# Changes to an antibody Fv modelled against PurS

The target was PurS, a subunit of bacterial phosphoribosylformylglycinamidine synthase.

Target sequence: MARVAVDVMLKPEILDPQGQAILGAIKRLGHTGVRSVRQGKHFELDVDGTLDDATLAMIEELAATLLSNPVIEDFVVRRSE

Starting Fv, numbered sequentially along each chain: VH: QVQLVQSGAEVKKPGSSVKVSCKASGGTDNMFRLSWVRQAPGQGLEWMGWINTNSGRTNYAQKFQGRVIITADESSNTAYMELNSLKSEDTAVYYCAKGLYDFDDETGIYAYAGVGIWGQGTMVTVSS VL: DIVLTQTPLSLPVSLGDQASISCRSSQSLLNSFGMNSLHWYLQKPGQSPKLLIYKASNRFSGVPDRFSGSGSGTDFTLKISRVEAEDLGVYFCSQRLQPNRVTFGAGTKLELK

Modelled complex:
């Protein structure tokens, strides 16, 4: 049993309206030290077996097709813990 | 270490088809992300497409869409590339190549490391 | 598709020289996580291509430390600190930035003067 995380973020060139709204709220509260906010997704996967190339290729396919939209988002696969 | 062994050279007439095989051996994860790349004589490398052998999912370069079919037979650890409606400009060496993944201890990231294992190549000659 | 432009197309050298090969991408290969999807290959005469450098700067297993990769975004460089006879051949850069299809540069032939 292996545990992996998949982190998903909007591509740098894609506008993040939720992040912009949060930044605006931070400024209205009087905080001036935060220059940008961007929001992402985090998934924890428990995977049977070992993290060989076959399993990593399967996780990459899941991340690209189900966990993200590859037109507007990037992802990475990390060791969890 | 995984090895990729391809079928032998072929001479074909225009309008026909060729099917090149690529057999993986020597490892526990023999061929799960496999690409096909060709190289015309004296020319650079041209990516044709890939297959994920687990799912059967493929992705083809636009130039070959409709003419190339990439398949895999997991029971024999063999992948195939079929190119139809051959033309003289399809004369090339055809390679299969396996994608690899790497782990970075500092970031904890598992990432695609490119195509690290290449077959020996299969020369396909298309002539009248 | 992402176009990769290599310069020079031919690089005559003497053994022991430093060599530097450039690869320029038509769009940034840097993702939101700071990773560049740029890889370098060497094809020696009569052989299949071999992976040298992946993700812009990581040497593949068994690649001598005289090879180094650098750069980010759109501009990438492969350097050889001291060229040896076994280093002669054609060098290709390649990219696999999702969702884009894989492309290769046209190649740089490293050859003796």
């Amino acid at each position: 049993m292996a545990r992996v995380a998949v982190d998903v973020m909007l591509k740098p060139e894609i506008l993040d309206p939720q992040g912009q709204a949060i930044l605006g709220a931070i400024k209205r509260l009087g905080h001036t030290g935060v220059r940008s906010v961007r929001q992402g997704k985090h998934f924890e996967l428990d995977v049977d077996g070992t993290l060989d190339d076959a399993t990593l290729a399967m996780i990459e396919e899941l991340a690209a097709t189900l966990l993200s939209n590859p037109v507007i988002e990037d992802f990475v696969v990390r060791r969890s813990e | 270490q995984v090895q990729l062994v391809q079928s032998g050279a072929e001479v074909k007439k225009p309008g026909s088809s060729v099917k090149v095989s690529c057999k993986a051996s020597g490892g526990t994860d023999n061929m799960f992300r496999l690409s096909w790349v060709r190289q015309a004589p004296g020319q650079g490398l041209e990516w044709m497409g890939w297959i994920n052998t687990n799912s059967g999912r493929t992705n083809y370069a636009q130039k070959f869409q409709g003419r190339v079919i990439i398949t895999a037979d997991e029971s024999s650890n063999t992948a195939y590339m079929e190119l139809n409606s051959l033309k003289s400009e399809d004369t090339a060496v055809y390679y299969c190549a396996k994608g690899l993944y790497d782990f970075d201890d500092e970031t904890g990231i598992y990432a695609y490391a490119g195509v690290g294992i290449w077959g020996q190549g299969t020369m396909v000659t298309v002539s009248s | 598709d992402i176009v990769l432009t290599q310069t020079p197309l031919s690089l005559p050298v003497s053994l022991g020289d430093q060599a530097s090969i450039s690869c320029r991408s038509s769009q940034s290969l840097l993702n939101s996580f700071g990773m560049n999807s740029l890889h370098w290959y060497l094809q020696k005469p009569g052989q299949s291509p071999k992976l040298l450098i992946y993700k812009a700067s990581n040497r593949f297993s068994g690649v001598p430390d005289r090879f180094s990769g650098s750069g980010s975004g759109t501009d990438f460089t492969l350097k050889i600190s001291r060229v040896e006879a076994e280093d002669l051949g054609v060098y290709f850069c390649s990219q696999r930035l999702q969702p884009n299809r894989v492309t290769f540069g046209a190649g740089t032939k490293l050859e003796l003067k």

All structures and binding outcomes described here were computed, and none was measured by experiment.

Mutant 1. The first change was heavy-chain Leu100Thr, in CDR-H3, where the leucine only grazed Asp53 on a target helix. The calculation favored the mutant over the starting design, and it became the running best. Threonine was just as peripheral. Elsewhere, heavy-chain Arg33 moved its salt bridge from the target's Glu60 to Glu61, heavy-chain Ser55 lost its hydrogen bond to Glu61, and heavy-chain Lys98 lost its salt bridge to Asp53. These contacts did not explain the gain.

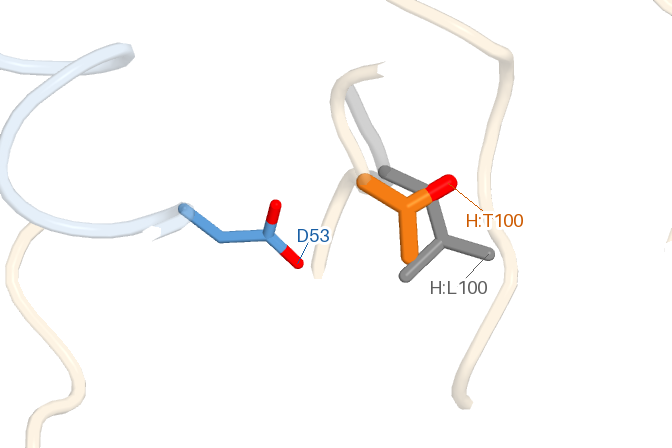
Heavy-chain Leu100Thr beside the target's Asp53, with the old side chain gray, the new one orange and target residues blue. In every panel, a dashed line is a polar contact in that particular model; some don't hold up in repeat predictions, and the text doesn't count them.

Mutant 2. Light-chain Ser32Met replaced a CDR-L1 serine that lay against the target's Asp74 and hydrogen-bonded both to it and to the backbone of Leu10. Predicted binding was stronger, so the change was carried forward. Methionine gave up the hydroxyl's hydrogen bonds but kept the backbone bond and packing at Asp74, and it reached the target's Met9 and Pro12. Covering these nonpolar residues with a flexible, hydrophobic side chain probably outweighed the lost polar contacts.

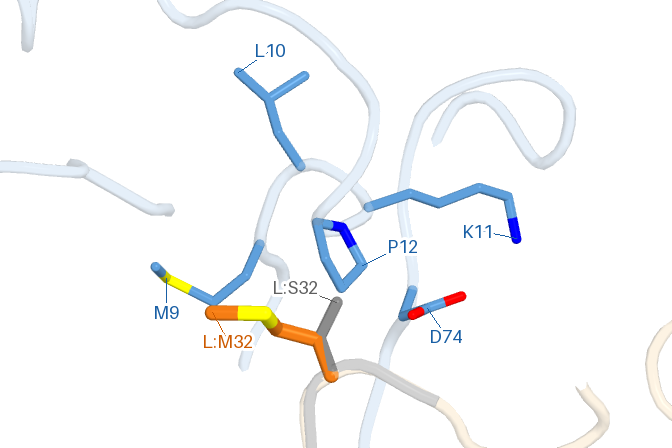
Light-chain Ser32Met with the target's Met9, Leu10, Lys11, Pro12 and Asp74.

Mutant 3. Heavy-chain Tyr110Thr altered a CDR-H3 residue that rested against the target's Leu51, Leu56 and the strand from Val77 to Arg79, pairing backbone to backbone with Val77. The modelled interface deteriorated sharply, and the running best kept its tyrosine. Threonine preserved the backbone bond and touched Leu56 and Val77, but fell short of Leu51, Arg78 and Arg79. Backbone pairing seemed insufficient without a side chain large enough to span the surface between helix and strand.

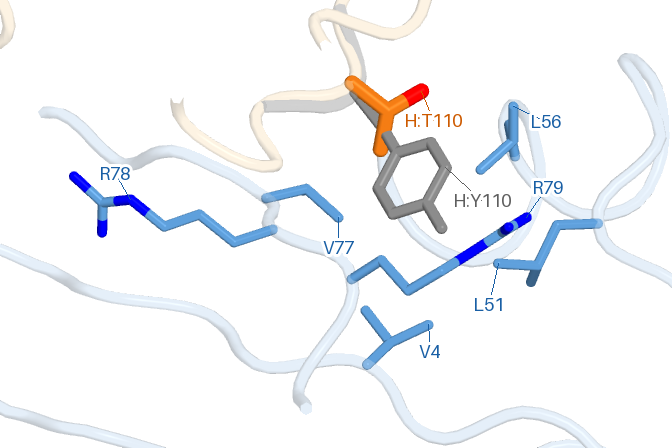
Heavy-chain Tyr110Thr with the target's Val4, Leu51, Leu56, Val77, Arg78 and Arg79.

Mutant 4. Heavy-chain Tyr101His was combined with light-chain Arg96Asn. The tyrosine, in CDR-H3, lay along the target's helix over Asp53, Leu56, Ala57 and Glu60, hydrogen-bonding to Glu60 and, through its backbone, to Asp53. The arginine, in CDR-L3, formed a salt bridge with Glu60. This pair was predicted to bind much more weakly and was discarded. Histidine retained the tyrosine's partners, whereas asparagine made no lasting contact, and heavy-chain Arg33 lost its bridge to Glu61. Poorer charge pairing with the acidic helix was a plausible cause, although the smaller ring might also have contributed.

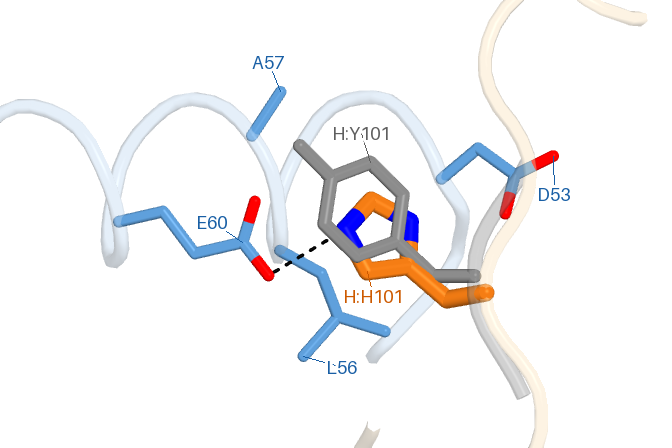
Heavy-chain Tyr101His with the target's Asp53, Leu56, Ala57 and Glu60.

Mutant 5. In CDR-L1, light-chain Phe33Leu replaced a ring that covered two target strand segments, Asp7 to Met9 and Asp74 to Val76. The calculation strongly disfavored it, and phenylalanine stayed. Leucine touched only Val76, while neighboring light-chain Met32 shifted from Pro12 toward Phe75 and Val76. Hydrophobicity alone was apparently not enough, and the site seemed to need a broad, flat ring.

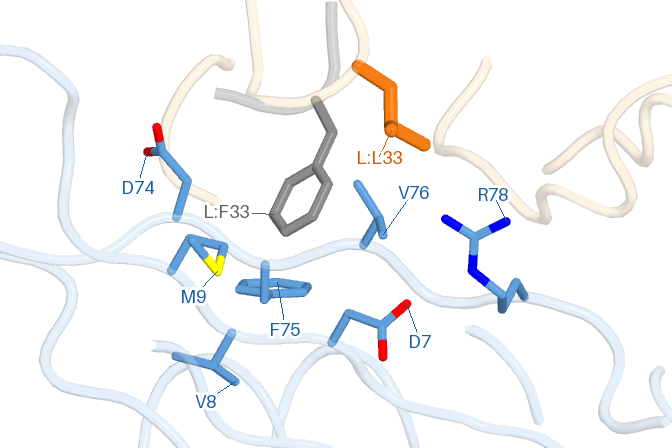
Light-chain Phe33Leu with the target's Asp7 to Met9, Asp74 to Val76 and Arg78.

Mutant 6. Heavy-chain Asp29Ser and Asn52Leu were made together. The CDR-H1 aspartate had no persistent target contact in the running best, and the CDR-H2 asparagine hydrogen-bonded to the target's Glu61. The modelled interface improved, and both changes entered the running best. Ser29 also stayed clear of the target, but Leu52 packed against Glu61, as heavy-chain Phe32 now did. A glutamate's methylene groups offer a surface for nonpolar contact, and removing an aspartate may have eased repulsion from this acidic region. Neither change could be credited alone.

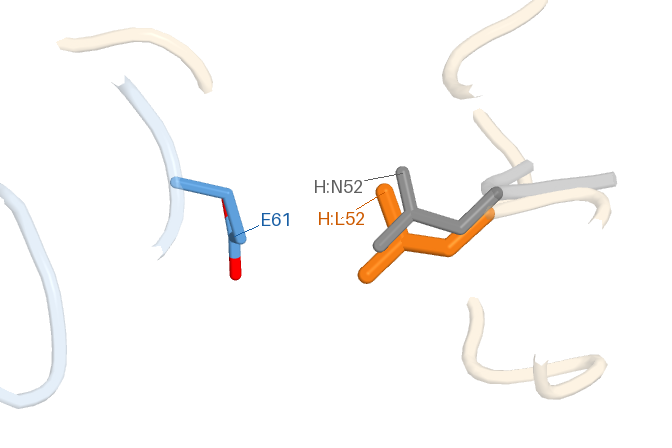
Heavy-chain Asn52Leu beside the target's Glu61.

Mutant 7. Heavy-chain Met31Tyr was paired with heavy-chain Asp105Ser. The CDR-H1 methionine brushed the target's Ala54, while the CDR-H3 aspartate held Arg79 through a salt bridge and a backbone hydrogen bond. Together the changes were expected to hurt, and neither was kept. Tyr31 remained marginal, Ser105 lost both bonds to Arg79, and heavy-chain Phe32 left the target's Ala57 and Met58. Either the missing charge pair or the disturbed CDR-H1 packing could have been responsible.

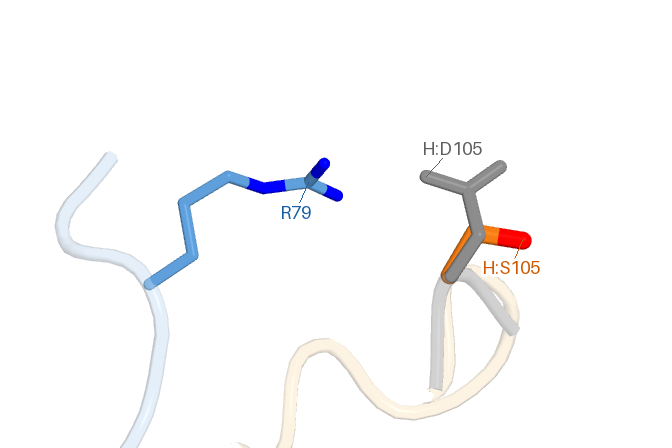
Heavy-chain Asp105Ser beside the target's Arg79.

Mutant 8. Heavy-chain Arg33Asn removed the CDR-H1 side chain that formed a salt bridge with the target's Glu61. Predicted binding was weaker, leaving the running best unchanged. The short, neutral asparagine only skimmed Ala57, and adjacent heavy-chain Phe32 lost its packing on Ala57, Met58 and Glu61. The arginine probably both matched the helix's charge and helped seat its aromatic neighbor.

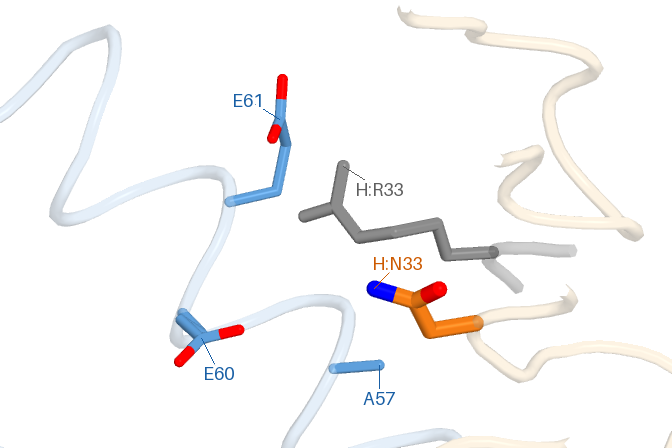
Heavy-chain Arg33Asn with the target's Ala57, Glu60 and Glu61.

Mutant 9. Heavy-chain Arg33Ala changed the same partner of the target's Glu61 to a small nonpolar residue. It was disfavored by the calculation, and arginine was retained. Alanine scarcely reached Ala57, and heavy-chain Phe32 again withdrew from Ala57 and Met58. Heavy-chain Trp50 and Arg57 gained packing on Glu61 without making up the loss, which supported the need for a long, positive side chain at position 33.

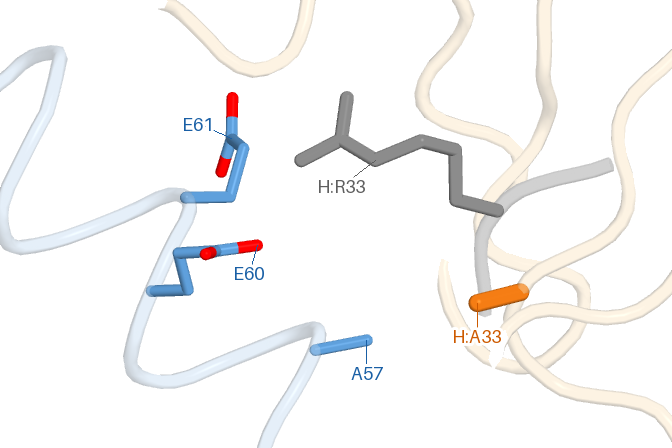
Heavy-chain Arg33Ala with the target's Ala57, Glu60 and Glu61.

Mutant 10. Heavy-chain Gly99Leu and Tyr101Lys both fell in CDR-H3. The glycine lay at the fringe of the target's Asp53, and the tyrosine covered the helix from Asp53 to Glu60. The calculation heavily disfavored the pair, which was dropped. Leu99 found no stable partner. Lys101 formed a salt bridge with Asp53 and touched Leu56, but lost Ala57, Glu60 and the backbone bond to Asp53. A new charge pair may have been a poor exchange for the ring's coverage, though replacing glycine could also have strained the loop.

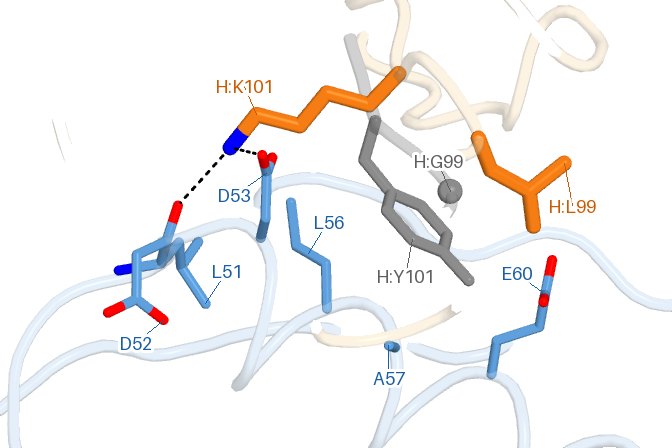
Heavy-chain Tyr101Lys and Gly99Leu with the target's Leu51, Asp52, Asp53, Leu56, Ala57 and Glu60.

Mutant 11. Heavy-chain Gly108Ser added a side chain where CDR-H3 paired its backbone with that of the target's Arg79. The mutant was predicted to bind more weakly and was set aside. Serine kept the pairing, but heavy-chain Asp105 lost both its salt bridge and its backbone bond to Arg79. Glycine's conformational freedom probably let the loop bring that aspartate into place.

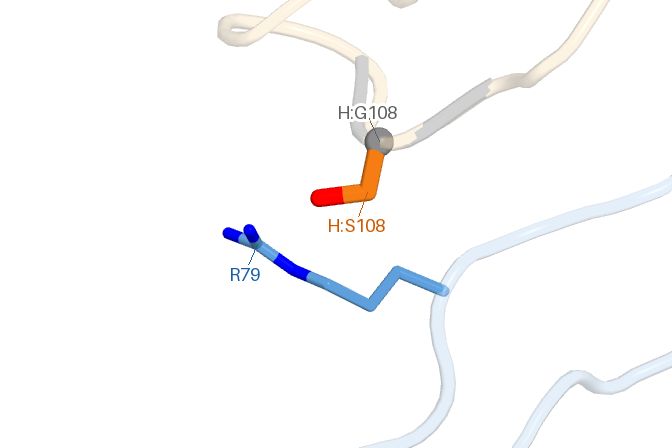
Heavy-chain Gly108Ser beside the target's Arg79.

Mutant 12. Heavy-chain Phe32Tyr put a hydroxyl on the CDR-H1 ring that lay against the target's Ala54, Ala57, Met58 and Glu61. Predicted binding was essentially unchanged, and the running best kept phenylalanine. Tyrosine covered the same residues without adding a hydrogen bond, suggesting that the ring did the work and the hydroxyl was merely tolerated.

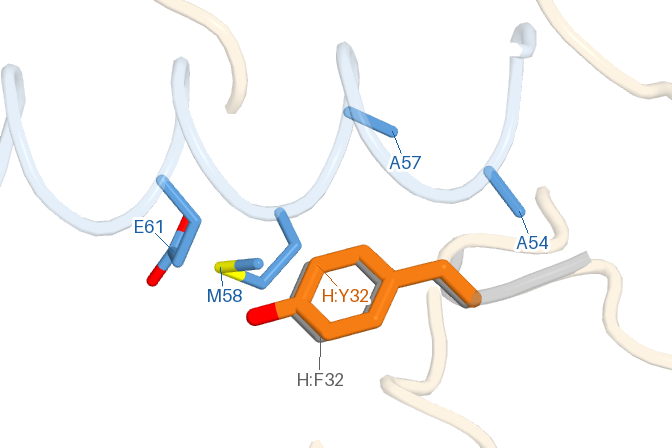
Heavy-chain Phe32Tyr with the target's Ala54, Ala57, Met58 and Glu61.

Mutant 13. Heavy-chain Phe32Met and Arg33Tyr replaced both the ring on the target's helix and the neighboring salt bridge to Glu61. The modelled interface deteriorated, so neither was adopted. Met32 made only glancing contact with Ala54, and Tyr33 packed on Ala57 with no charge to offer Glu61. Moving the ring along by one position apparently restored neither role, although replacing Arg33 had already been unfavorable by itself.

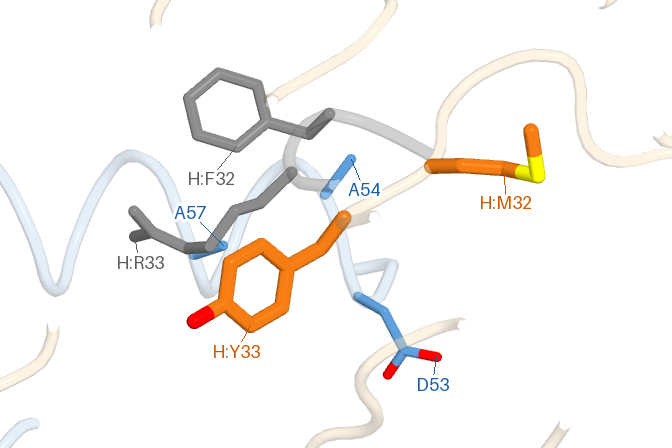
Heavy-chain Phe32Met and Arg33Tyr with the target's Asp53, Ala54 and Ala57, the old binder overlaid on the new pose.

Mutant 14. Heavy-chain Tyr110Trp enlarged the ring that spanned the target's Leu51, Leu56 and Val77 to Arg79. This change was expected to hurt, and tyrosine remained. Tryptophan kept the backbone bond and most of the packing but lost Arg79, as did heavy-chain Asp105. The penalty was smaller than with threonine, suggesting that the site needed bulk but that tyrosine's shape better suited the arrangement around Arg79.

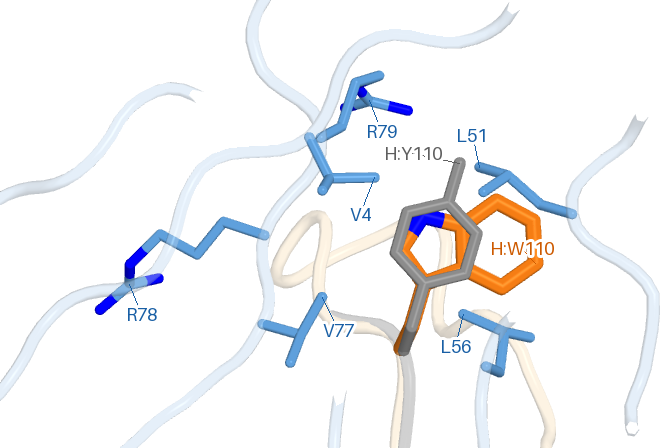
Heavy-chain Tyr110Trp with the target's Val4, Leu51, Leu56, Val77, Arg78 and Arg79.

Mutant 15. Heavy-chain Phe32Leu was combined with heavy-chain Leu52Asn, which restored the starting residue there. The phenylalanine covered the target's Ala54, Ala57, Met58 and Glu61, and the leucine packed on Glu61. Predicted binding was weaker, and the running best stood. Leu32 retained only Ala54. Asn52 regained its hydrogen bond to Glu61, but heavy-chain Arg33 and Lys98 lost their salt bridges to Glu61 and Asp53. Reduced nonpolar coverage may have loosened the fit along the helix, though the two changes could not be separated.

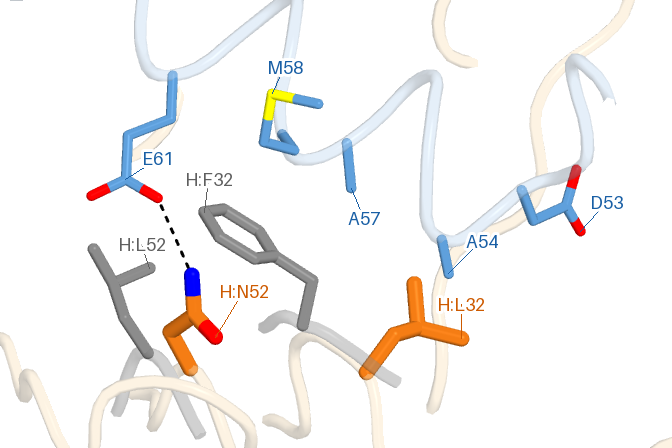
Heavy-chain Phe32Leu and Leu52Asn with the target's Asp53, Ala54, Ala57, Met58 and Glu61.

The best design overall was mutant 6, carrying heavy-chain Asp29Ser, Asn52Leu and Leu100Thr with light-chain Ser32Met. It was predicted to bind far more tightly than the starting Fv, and its interface was modelled with confidence.

Final sequence: VH: QVQLVQSGAEVKKPGSSVKVSCKASGGTSNMFRLSWVRQAPGQGLEWMGWILTNSGRTNYAQKFQGRVIITADESSNTAYMELNSLKSEDTAVYYCAKGTYDFDDETGIYAYAGVGIWGQGTMVTVSS VL: DIVLTQTPLSLPVSLGDQASISCRSSQSLLNMFGMNSLHWYLQKPGQSPKLLIYKASNRFSGVPDRFSGSGSGTDFTLKISRVEAEDLGVYFCSQRLQPNRVTFGAGTKLELK

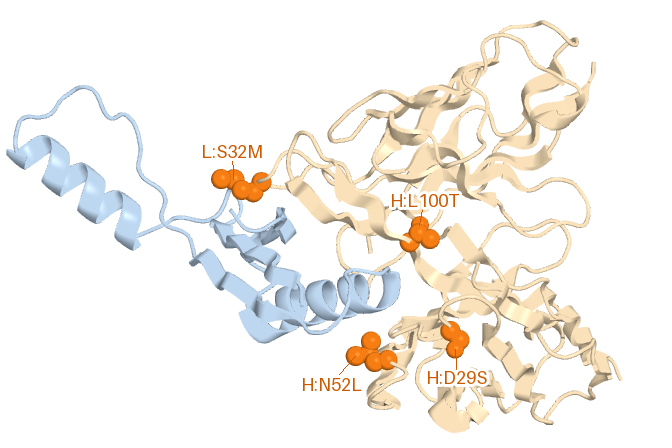
The whole final complex, with the target pale blue, the binder pale orange and side chains that differ from the start as orange spheres.

Along the target's acidic helix, the predictions favored aromatic rings flanked by positive charges. Heavy-chain position 32 accepted phenylalanine or tyrosine, and heavy-chain Tyr101 covered the stretch from Asp53 to Glu60. Heavy-chain Arg33 paired with Glu61, heavy-chain Lys98 with Asp53, and light-chain Arg96 with Glu60. Of these charges, only Arg33 was changed alone, and the support for heavy-chain Tyr101 and Leu52 likewise came from paired changes.

On the target's strands, the predictions favored light-chain Phe33 for broad coverage, light-chain Met32 for reaching Met9 and Pro12, and heavy-chain Tyr110 for spanning helix and strand. They also favored heavy-chain Gly108, apparently because it let heavy-chain Asp105 meet Arg79. The changes to avoid, by these calculations, were replacing the interface rings with non-aromatic side chains, neutralizing the partners of the helix's glutamates, and adding bulk at heavy-chain positions 108 or 110.